Substitutions in an antibody Fv modelled against a DUF1653 domain-containing protein

The target was a DUF1653 domain-containing protein from Faecalibaculum rodentium.

Target sequence: MSCIGFDTLHIGGQYRHFKGDVYTVIGAANDVDDMNSPLVVYMDASGILWARRLSDFMSEVDREKYPDADQDTRFKYIGERVEAV

Starting Fv, numbered sequentially along each chain: VH: QVHLVQSGSELKKPGASVKVSCKASGYTNGNQTFKWVRQAPGQGLEWMGWINELIGLPAYAQGFTGRFVFSLDTSVDTAFLEISSLKTEDTGIYYCATVDLKNVLKSGHHGSDYEVWGRGTLVTVSS VL: QSVLTQPPSASGTPGQSVNISCSGSSSYVLGTSVYWYQQLPGTAPKLLIYRNKERPSGVPDRFSGSKSDTSASLAISGLRSEDEADYYCATFDYRQSVWLFGGGTKLTVL

The predicted pose of the binder on its target:
């Protein structure tokens, strides 16, 4: 058994959604109303902040619905942002 | 539906300043992000950066540091672009854009399928 | 410096098809999804294609998009005179955290 959540989440990391867009994970938080279901806060390429359950963020692509997806996870870690000079 | 209304055309001399406004109506959640795009006469589009309403922290593209300032007045749902020390090369149309978050589909994935643009503000800098 | 390259012009006759290409200066530049904008004369840009191939509500299905590792293409079938416009590809350069626009393609319908 593993706690997949915070141990595998790269804070500040870039994640590609299986539909193509890239997101930056800003952080993770406990939910005071559901302490067993933490949240991920992330930013899209338009600069908008979103929140999603960590379990949903780390979940796999539904291959019945999306058989052609070229990654197994809904969000795939692709590295860190490179700071501009 | 979100609508963006930009301030009117500006005619300025080099060295002056200008402040372009972008007023949003029809959104309510306080987490909009306004992006700014420049188009010089006869040229293509240039992304200048954005400002997120919730954080208030602007991000600028490399070519838009120093003289370009994004700001917000959340009490009137208005984003601003201020350009100081105007140069003739600043002549162009300045667009603001945002995403209509009310219409973003929940079931799939966040998208810009409801991206909304202002009509643009012409800034002319000539001596 | 990362760039997106488009042909400066394209043309076609009514009823035919045209493709507008968009290529990245390196493979990572198109490492995220590609967006297409249509700009009719004298108007603001309008989102035409998002996430490589998706159409916003109201965009006809004769507009379609595709993407490979280093290039993207906008296809317009059944050309009409009202398709005469400038077309821009755009992508998010995730290493620099900036949006890039292509230089634009002026489409003429003859």
């Amino acid at each position: 058994m593993s706690c997949i959540g915070f141990d595998t989440l790269h804070i500040g990391g870039q994640y590609r959604h299986f539909k193509g867009d890239v997101y930056t994970v800003i952080g993770a938080a406990n939910d005071v109303d559901d302490m067993n279901s933490p949240l991920v806060v992330y930013m899209d390429a338009s600069g908008i902040l979103w929140a999603r359950r960590l379990s949903d963020f780390m979940s796999e692509v539904d291959r019945e619905k999306y058989p052609d997806a070229d990654q197994d996870t809904r969000f795939k870690y692709i590295g860190e942002r490179v700071e501009a000079v | 539906q979100v609508h963006l209304v930009q301030s009117g055309s500006e005619l300025k001399k080099p060295g002056a300043s200008v402040k372009v406004s972008c007023k949003a109506s029809g959104y309510t959640n306080g987490n909009q992000t306004f992006k700014w795009v420049r188009q010089a006469p006869g040229q293509g589009l240039e992304w200048m950066g954005w400002i997120n309403e919730l954080i208030g922290l602007p991000a600028y593209a490399q070519g838009f540091t120093g003289r370009f300032v994004f700001s917000l007045d959340t009490s009137v749902d208005t984003a601003f672009l201020e350009i100081s020390s105007l140069k003739t090369e600043d002549t162009g149309i300045y667009y603001c854009a945002t995403v209509d978050l009310k219409n973003v589909l929940k079931s799939g994935h966040h998208g810009s399928d409801y991206e909304v643009w202002g009509r643009g503000t012409l800034v002319t800098v000539s001596s | 410096q990362s760039v997106l390259t488009q042909p400066p012009s394209a043309s076609g006759t009514p009823g035919q098809s045209v493709n507008i290409s968009c290529s990245g200066s390196s493979s990572y530049v198109l490492g995220t999804s590609v967006y297409w904008y249509q700009q009719l004369p004298g108007t603001a840009p309008k989102l035409l294609i998002y996430r490589n191939k998706e159409r916003p509500s109201g965009v006809p299905d004769r507009f379609s998009g595709s993407k490979s590792d280093t290039s993207a293409s906008l296809a317009i079938s059944g050309l009409r005179s009202e398709d005469e416009a400038d077309y821009y590809c755009a992508t998010f350069d995730y290493r620099q955290s900036v949006w890039l626009f292509g230089g634009g393609t002026k489409l003429t319908v003859l």

Every structure and outcome described here was computed, and none was measured.

1. The VH G108Y + VL F92L variant underperformed the starting Fv in predicted binding. VH G108, in CDR-H3, had made no steady contact, whereas the tyrosine lay against target K19 and hydrogen-bonded to it. In CDR-L3, leucine touched target A45 as phenylalanine had. These contacts did not explain the loss, and neither substitution could be singled out.

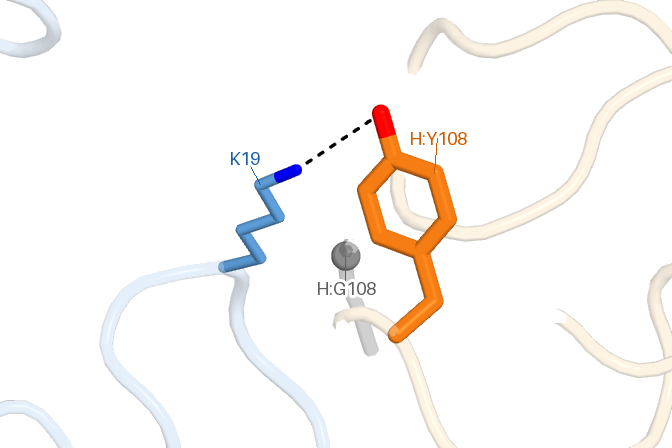
VH G108Y beside target K19, with the old side chain in gray, the new one in orange and target residues in blue. Only one of the repeated predictions is pictured each time, with dashes for its possible hydrogen bonds; some don't hold up in repeat predictions, and the text doesn't count them.

2. The computed binding call for VL R95K was no change. Lysine lost the arginine's packing against target V82 but kept the backbone-to-backbone hydrogen bond with that residue. This CDR-L3 position therefore seemed to depend more on its main chain than on the particular basic side chain. The starting Fv remained the incumbent.

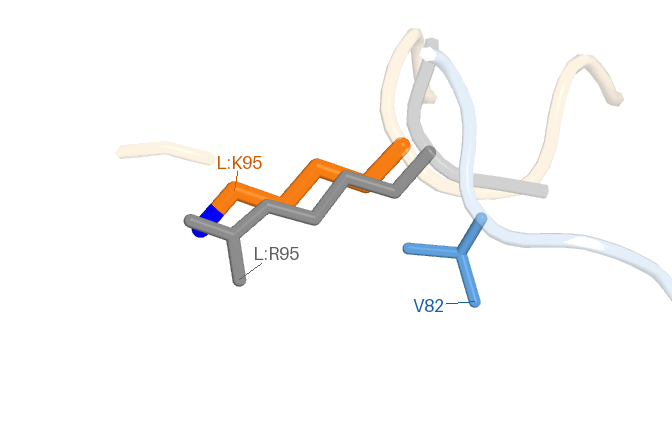
VL R95K beside target V82.

3. In silico, VH T33R + VH V104T lowered affinity sharply. T33, in CDR-H1, had rested on target G47 and hydrogen-bonded to its backbone, while V104, in CDR-H3, had lain against target W50. The variant could not be placed reliably on the target. Arginine may have been too large for the close approach to G47, or threonine too polar for the tryptophan, but the pairing left the cause open.

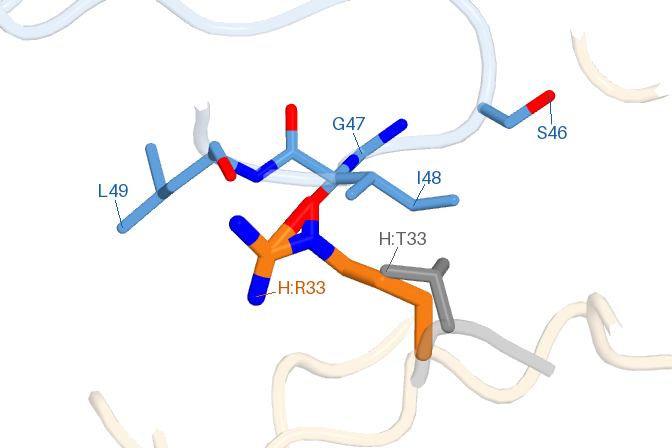
VH T33R with target S46, G47, I48 and L49.

4. The VL Y94W variant outperformed the incumbent in predicted binding. The CDR-L3 tyrosine had packed against target Q14 and I78, with a hydrogen bond from its backbone to Q14. Tryptophan gave up that bond but extended the packing to target V22 and G79. Broader coverage of this largely nonpolar strand surface probably outweighed the lost bond, and the substitution was carried forward.

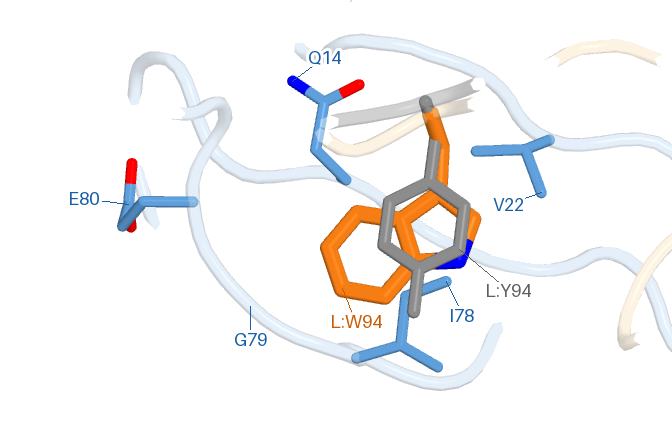
VL Y94W with target Q14, V22, I78, G79 and E80.

5. For VL W94E, the computed binding call was a loss. Glutamate only grazed target Q14, V22 and I78, where the indole ring had lain firmly. The backbone bond between VL R95 and target V82 also disappeared, as did the contact of VH L54 with target L49. A flexible, charged side chain was presumably a poor cover for this patch, and tryptophan stayed.

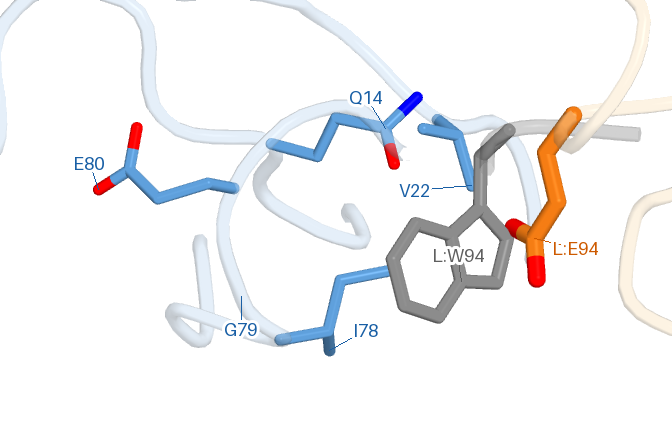
VL W94E with target Q14, V22, I78, G79 and E80.

6. In silico, VH H109D left affinity about where it was. The CDR-H3 histidine had leaned on target K19, and aspartate formed a salt bridge with the same lysine. Exposed ion pairs often gain little once the cost of shedding water is paid, which may explain the even exchange. The incumbent was retained.

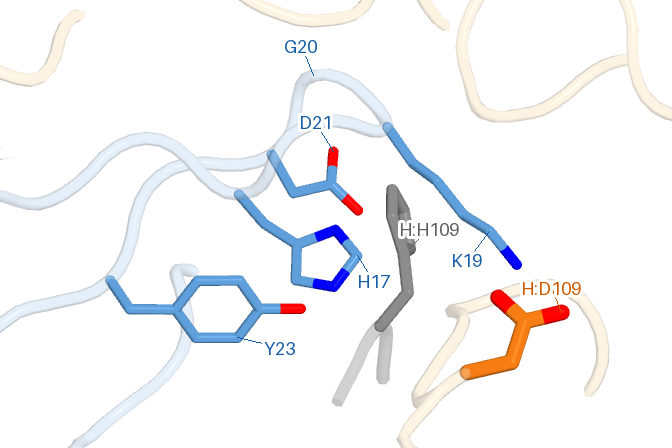
VH H109D with target H17, K19, G20, D21 and Y23.

7. Predicted binding of the VL W99Y variant fell below that of the incumbent. The CDR-L3 tryptophan had packed against target A45 and hydrogen-bonded to its backbone. Tyrosine held no lasting contact, and VH L54 parted from target L49. Although tyrosine can also donate a hydrogen bond, it apparently lacked the indole's geometry, and it was not adopted.

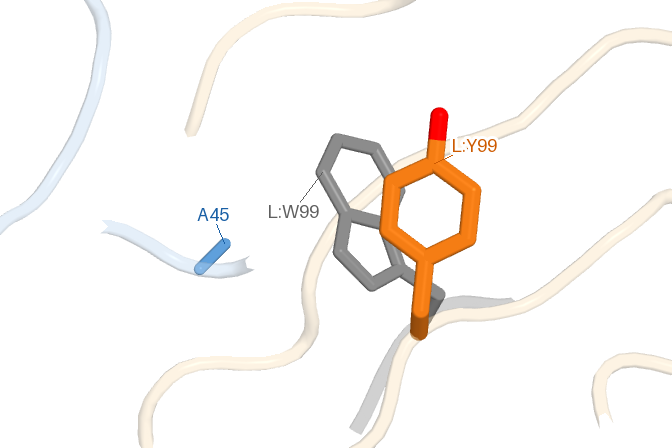
VL W99Y beside target A45.

8. The computed binding call for VH H110S was no change. Histidine had lain against target Y23, Y42 and W50 and hydrogen-bonded to Y42, whereas serine merely brushed target D21, Y23 and D44. The contact between VH L54 and target L49 was lost as well. The contacts did not explain this tolerance, which suggested that the CDR-H3 histidine contributed less than it appeared to. The incumbent stood.

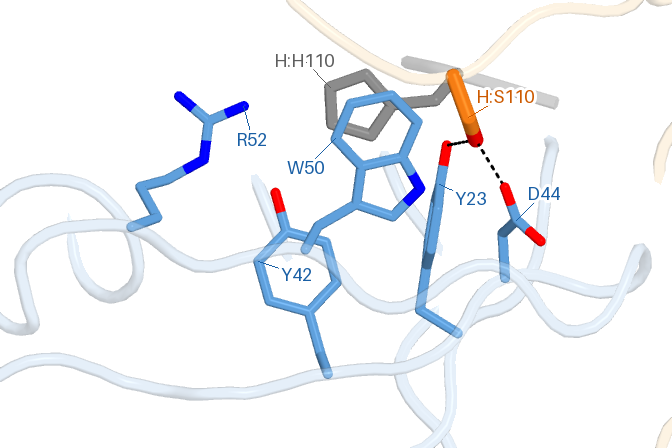
VH H110S with target Y23, Y42, D44, W50 and R52.

9. In silico, VH G108D + VL S33A raised affinity. VH G108 had scarcely reached target R52, while aspartate lay against target K19 and formed a salt bridge with it. In CDR-L1, alanine lost the serine's hydrogen bonds to target D21, but kept the backbone bond to target G20 and packed against that glycine. VL R51 gained contact with K19, while VH T33 and L54 lost theirs with target S46 and L49, respectively. Charge pairing or a closer fit to the G20 region could have been responsible. Neither substitution was tested alone, and both were carried forward.

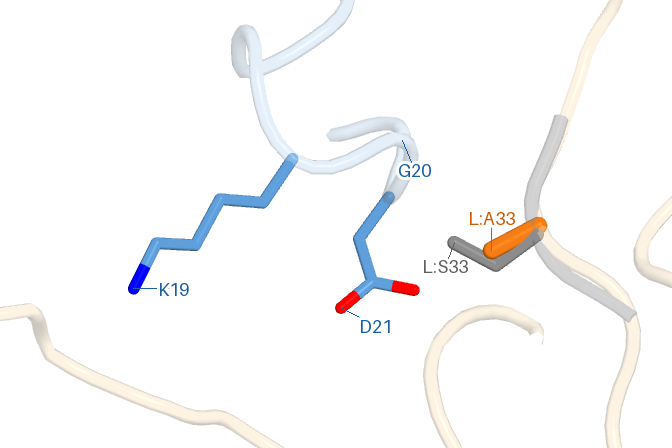
VL S33A with target K19, G20 and D21.

10. On this new background, the VH H109D variant paralleled the incumbent in predicted binding. Histidine now lay against target Y42 and F75, with a hydrogen bond to Y42. Aspartate instead packed against and hydrogen-bonded to target H17, and formed salt bridges with target R52 and R74. Aromatic and ionic contacts seemed to be of similar value here, and histidine was kept.

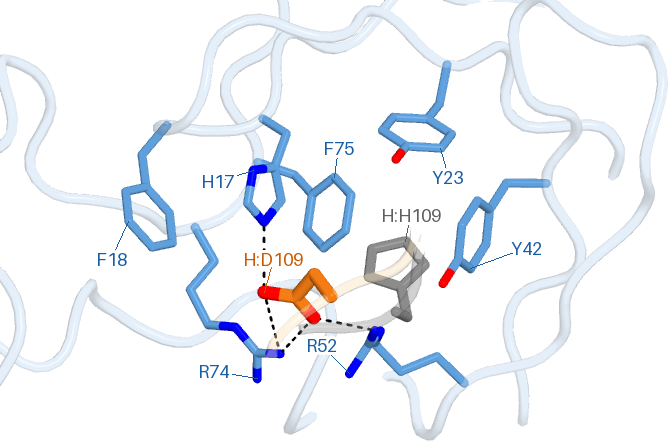
VH H109D with target H17, Y23, Y42, R52, R74 and F75.

11. The computed binding call for VL Y35I was a loss. Tyrosine had hydrogen-bonded to target D21, whereas the shorter, nonpolar isoleucine made no persistent contact. VH D108 switched its salt bridge from target K19 to R74, and VH T33 regained target S46. The missing bond to D21 was the likeliest cause, and tyrosine remained.

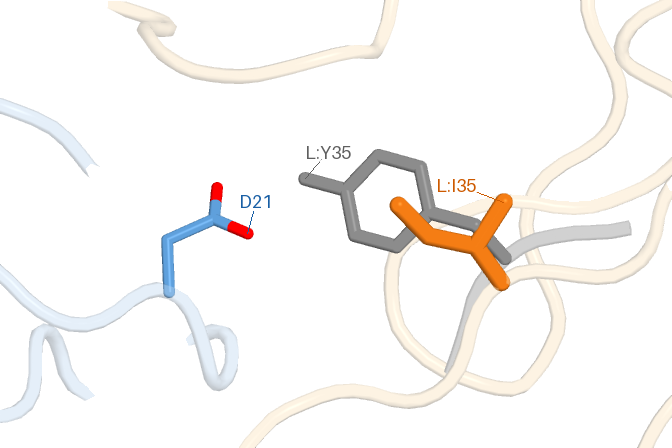
VL Y35I beside target D21.

12. In silico, VL W94L + VL R95W lowered affinity. Leucine kept target V22 and I78 but no longer covered Q14 or G79. Tryptophan at VL 95 made only glancing contact with target V82, without the backbone bond. VH L101 also left target I48, although VH T33 gained a hydrogen bond to the backbone of target S46. Either weakened CDR-L3 contact could have caused the decline, and the pair was discarded.

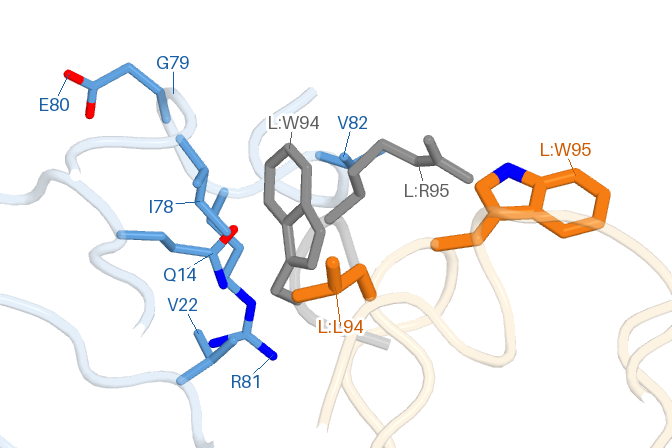
VL W94L + VL R95W with target Q14, V22, I78, G79, R81 and V82.

13. The VL W99F variant underperformed the incumbent in modelled binding. Phenylalanine, which has no side-chain donor, lost both the hydrogen bond to the backbone of target A45 and the packing against it. Together with design 7, this implied that an aromatic ring was not enough and that the size and NH group of the indole mattered. Tryptophan was retained.

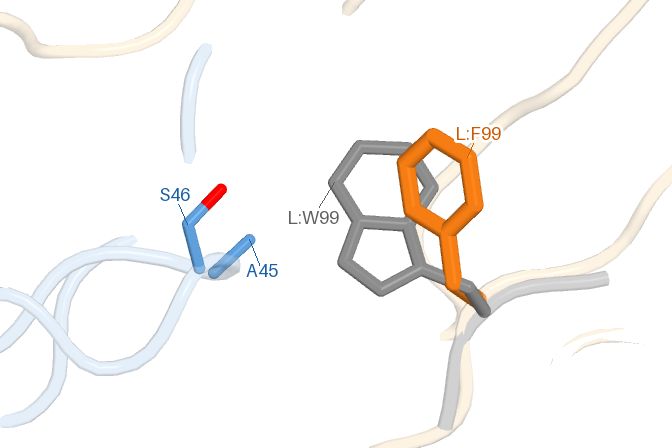
VL W99F with target A45 and S46.

14. For VL R51K, the computed binding call was a loss. The CDR-L2 arginine had formed a salt bridge with target D21, hydrogen-bonded to target Y23 and packed against D21 and K19, despite sharing the charge of K19. Lysine preserved only the interactions with D21. The broader guanidinium group thus seemed to offer more than positive charge, and arginine stayed.

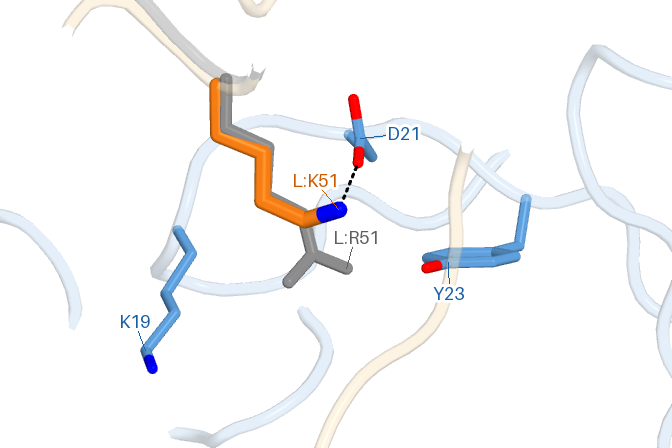
VL R51K with target K19, D21 and Y23.

15. In silico, VL F92Y raised affinity. Both rings packed against target A45, and the added hydroxyl made no evident hydrogen bond to the target. Elsewhere, VH T33 recovered its contact with target S46. A subtle reseating of the Fv was possible, but the local contacts did not account for the gain. This variant became the incumbent.

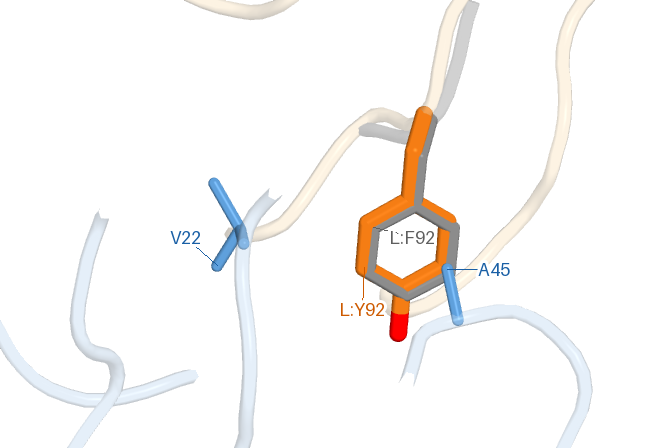
VL F92Y with target V22 and A45.

16. Predicted binding of the VH H109D + VL W94E variant trailed that of the incumbent. VH H109 had hydrogen-bonded to target Y23, Y42 and R52 and packed against Y23, Y42 and W50. Aspartate instead touched target H17 and K19 and formed salt bridges with K19 and R74, while VH D108 lost its bridge to K19. VL E94 touched target V22 and I78 and bonded to Q14 through its backbone, but lost the packing on Q14 and G79. VL R95 lost its backbone bond to target V82, and VL R51 gained a hydrogen bond to target Y23. Designs 5, 6 and 10 pointed to W94E as the probable cause, and neither substitution was kept.

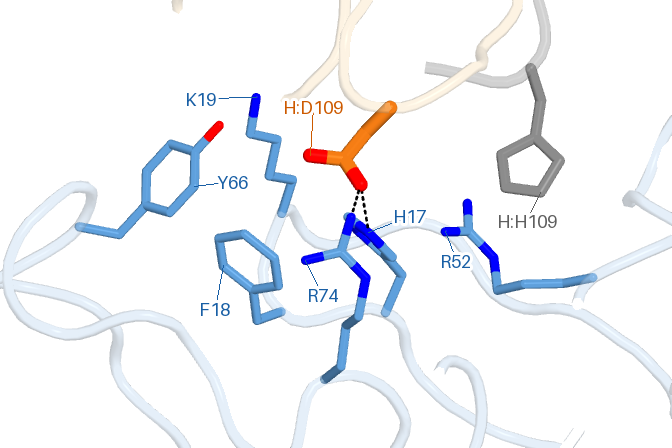
VH H109D with target H17, F18, K19, R52, Y66 and R74, the old binder being laid onto the new pose.

17. The computed binding call for VL Y35N + VL Y92K was a large loss. The tyrosines had supplied a hydrogen bond to target D21 and packing against target A45, respectively, and without them no dependable binding mode emerged. Asparagine may have been too short to reach D21, and lysine may have brought a charge into a nonpolar contact. Their effects could not be separated, and the incumbent stood.

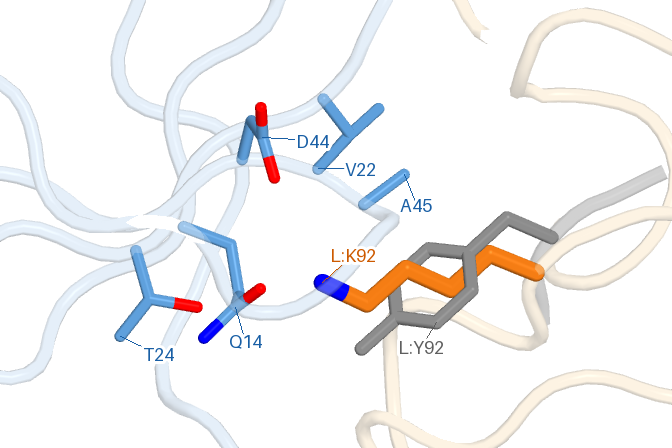
VL Y92K with target Q14, V22, T24, D44 and A45.

18. In silico, VH T33A + VL W94I lowered affinity sharply. VH A33 touched target G47 and I48 but lost the threonine's contact with S46 and its hydrogen bond to the G47 backbone. VL I94 kept target V22 and I78 and bonded to Q14 through its backbone, without covering Q14 or G79. CDR-H3 contacts also shifted: VH D108 exchanged its bridge to target K19 for one to R74 and touched H17, VH H109 left target Y42, and the VH H110 backbone bonded to target Y23. Weakening separate parts of the interface at once may explain the size of the loss. The pair was rejected.

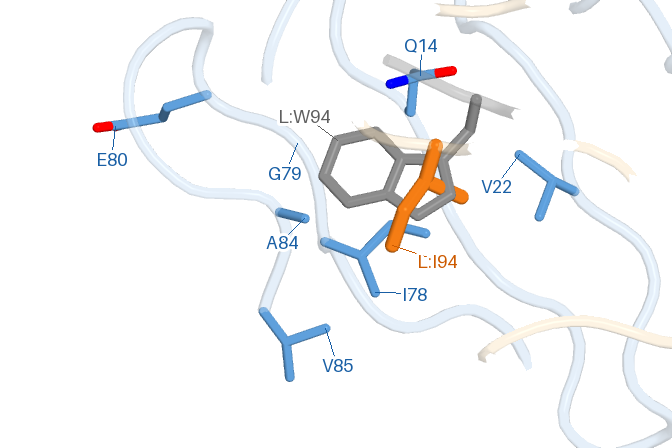
VL W94I with target Q14, V22, I78, G79, E80 and V85.

The best Fv overall was design 15, which carried VH G108D + VL S33A + VL F92Y + VL Y94W. Its predicted binding was far better than that of the starting Fv, and its interface was modelled with moderate confidence.

Final Fv: VH: QVHLVQSGSELKKPGASVKVSCKASGYTNGNQTFKWVRQAPGQGLEWMGWINELIGLPAYAQGFTGRFVFSLDTSVDTAFLEISSLKTEDTGIYYCATVDLKNVLKSDHHGSDYEVWGRGTLVTVSS VL: QSVLTQPPSASGTPGQSVNISCSGSSSYVLGTAVYWYQQLPGTAPKLLIYRNKERPSGVPDRFSGSKSDTSASLAISGLRSEDEADYYCATYDWRQSVWLFGGGTKLTVL

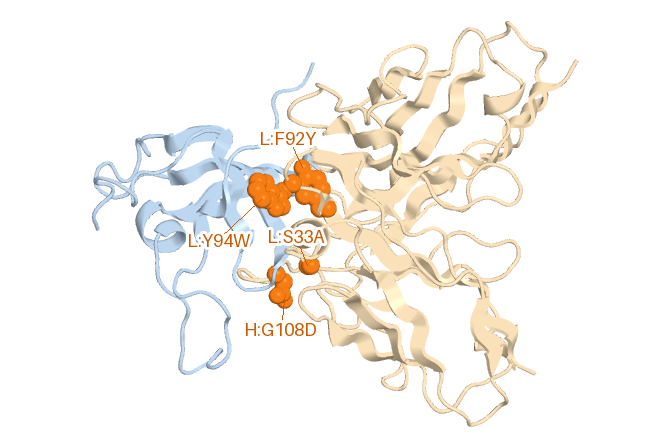
The whole final complex, with the target in pale blue, the binder in pale orange and the side chains that differ from the start as orange spheres.

The predictions favored a binder that met this target with large aromatic side chains in CDR-L3. Tryptophan at VL 94 covered target Q14, V22, I78 and G79, and every design with an acidic or aliphatic replacement fared worse. Tryptophan at VL 99 engaged target A45 and its backbone in a way that smaller rings did not, and tyrosine was preferred to phenylalanine at VL 92. Target D21 was best served by VL Y35 and R51, where isoleucine and lysine, respectively, were to be avoided.

On VH, T33 and N52 hydrogen-bonded to the backbone of target G47, while V99, L101 and V104 supplied nonpolar contact with target I48 and W50. Keeping T33 appeared prudent, although it was only ever changed alongside another residue. Aspartate at VH 108, facing target K19, and alanine at VL 33, against target G20, were favored as a pair. VH 109 tolerated aspartate, VH 110 serine and VL 95 lysine, all without predicted benefit. New salt bridges alone did not assure a gain, and the predictions favored preserving broad aromatic packing and the hydrogen bonds to target A45, G47 and the D21 side chain from VL Y35.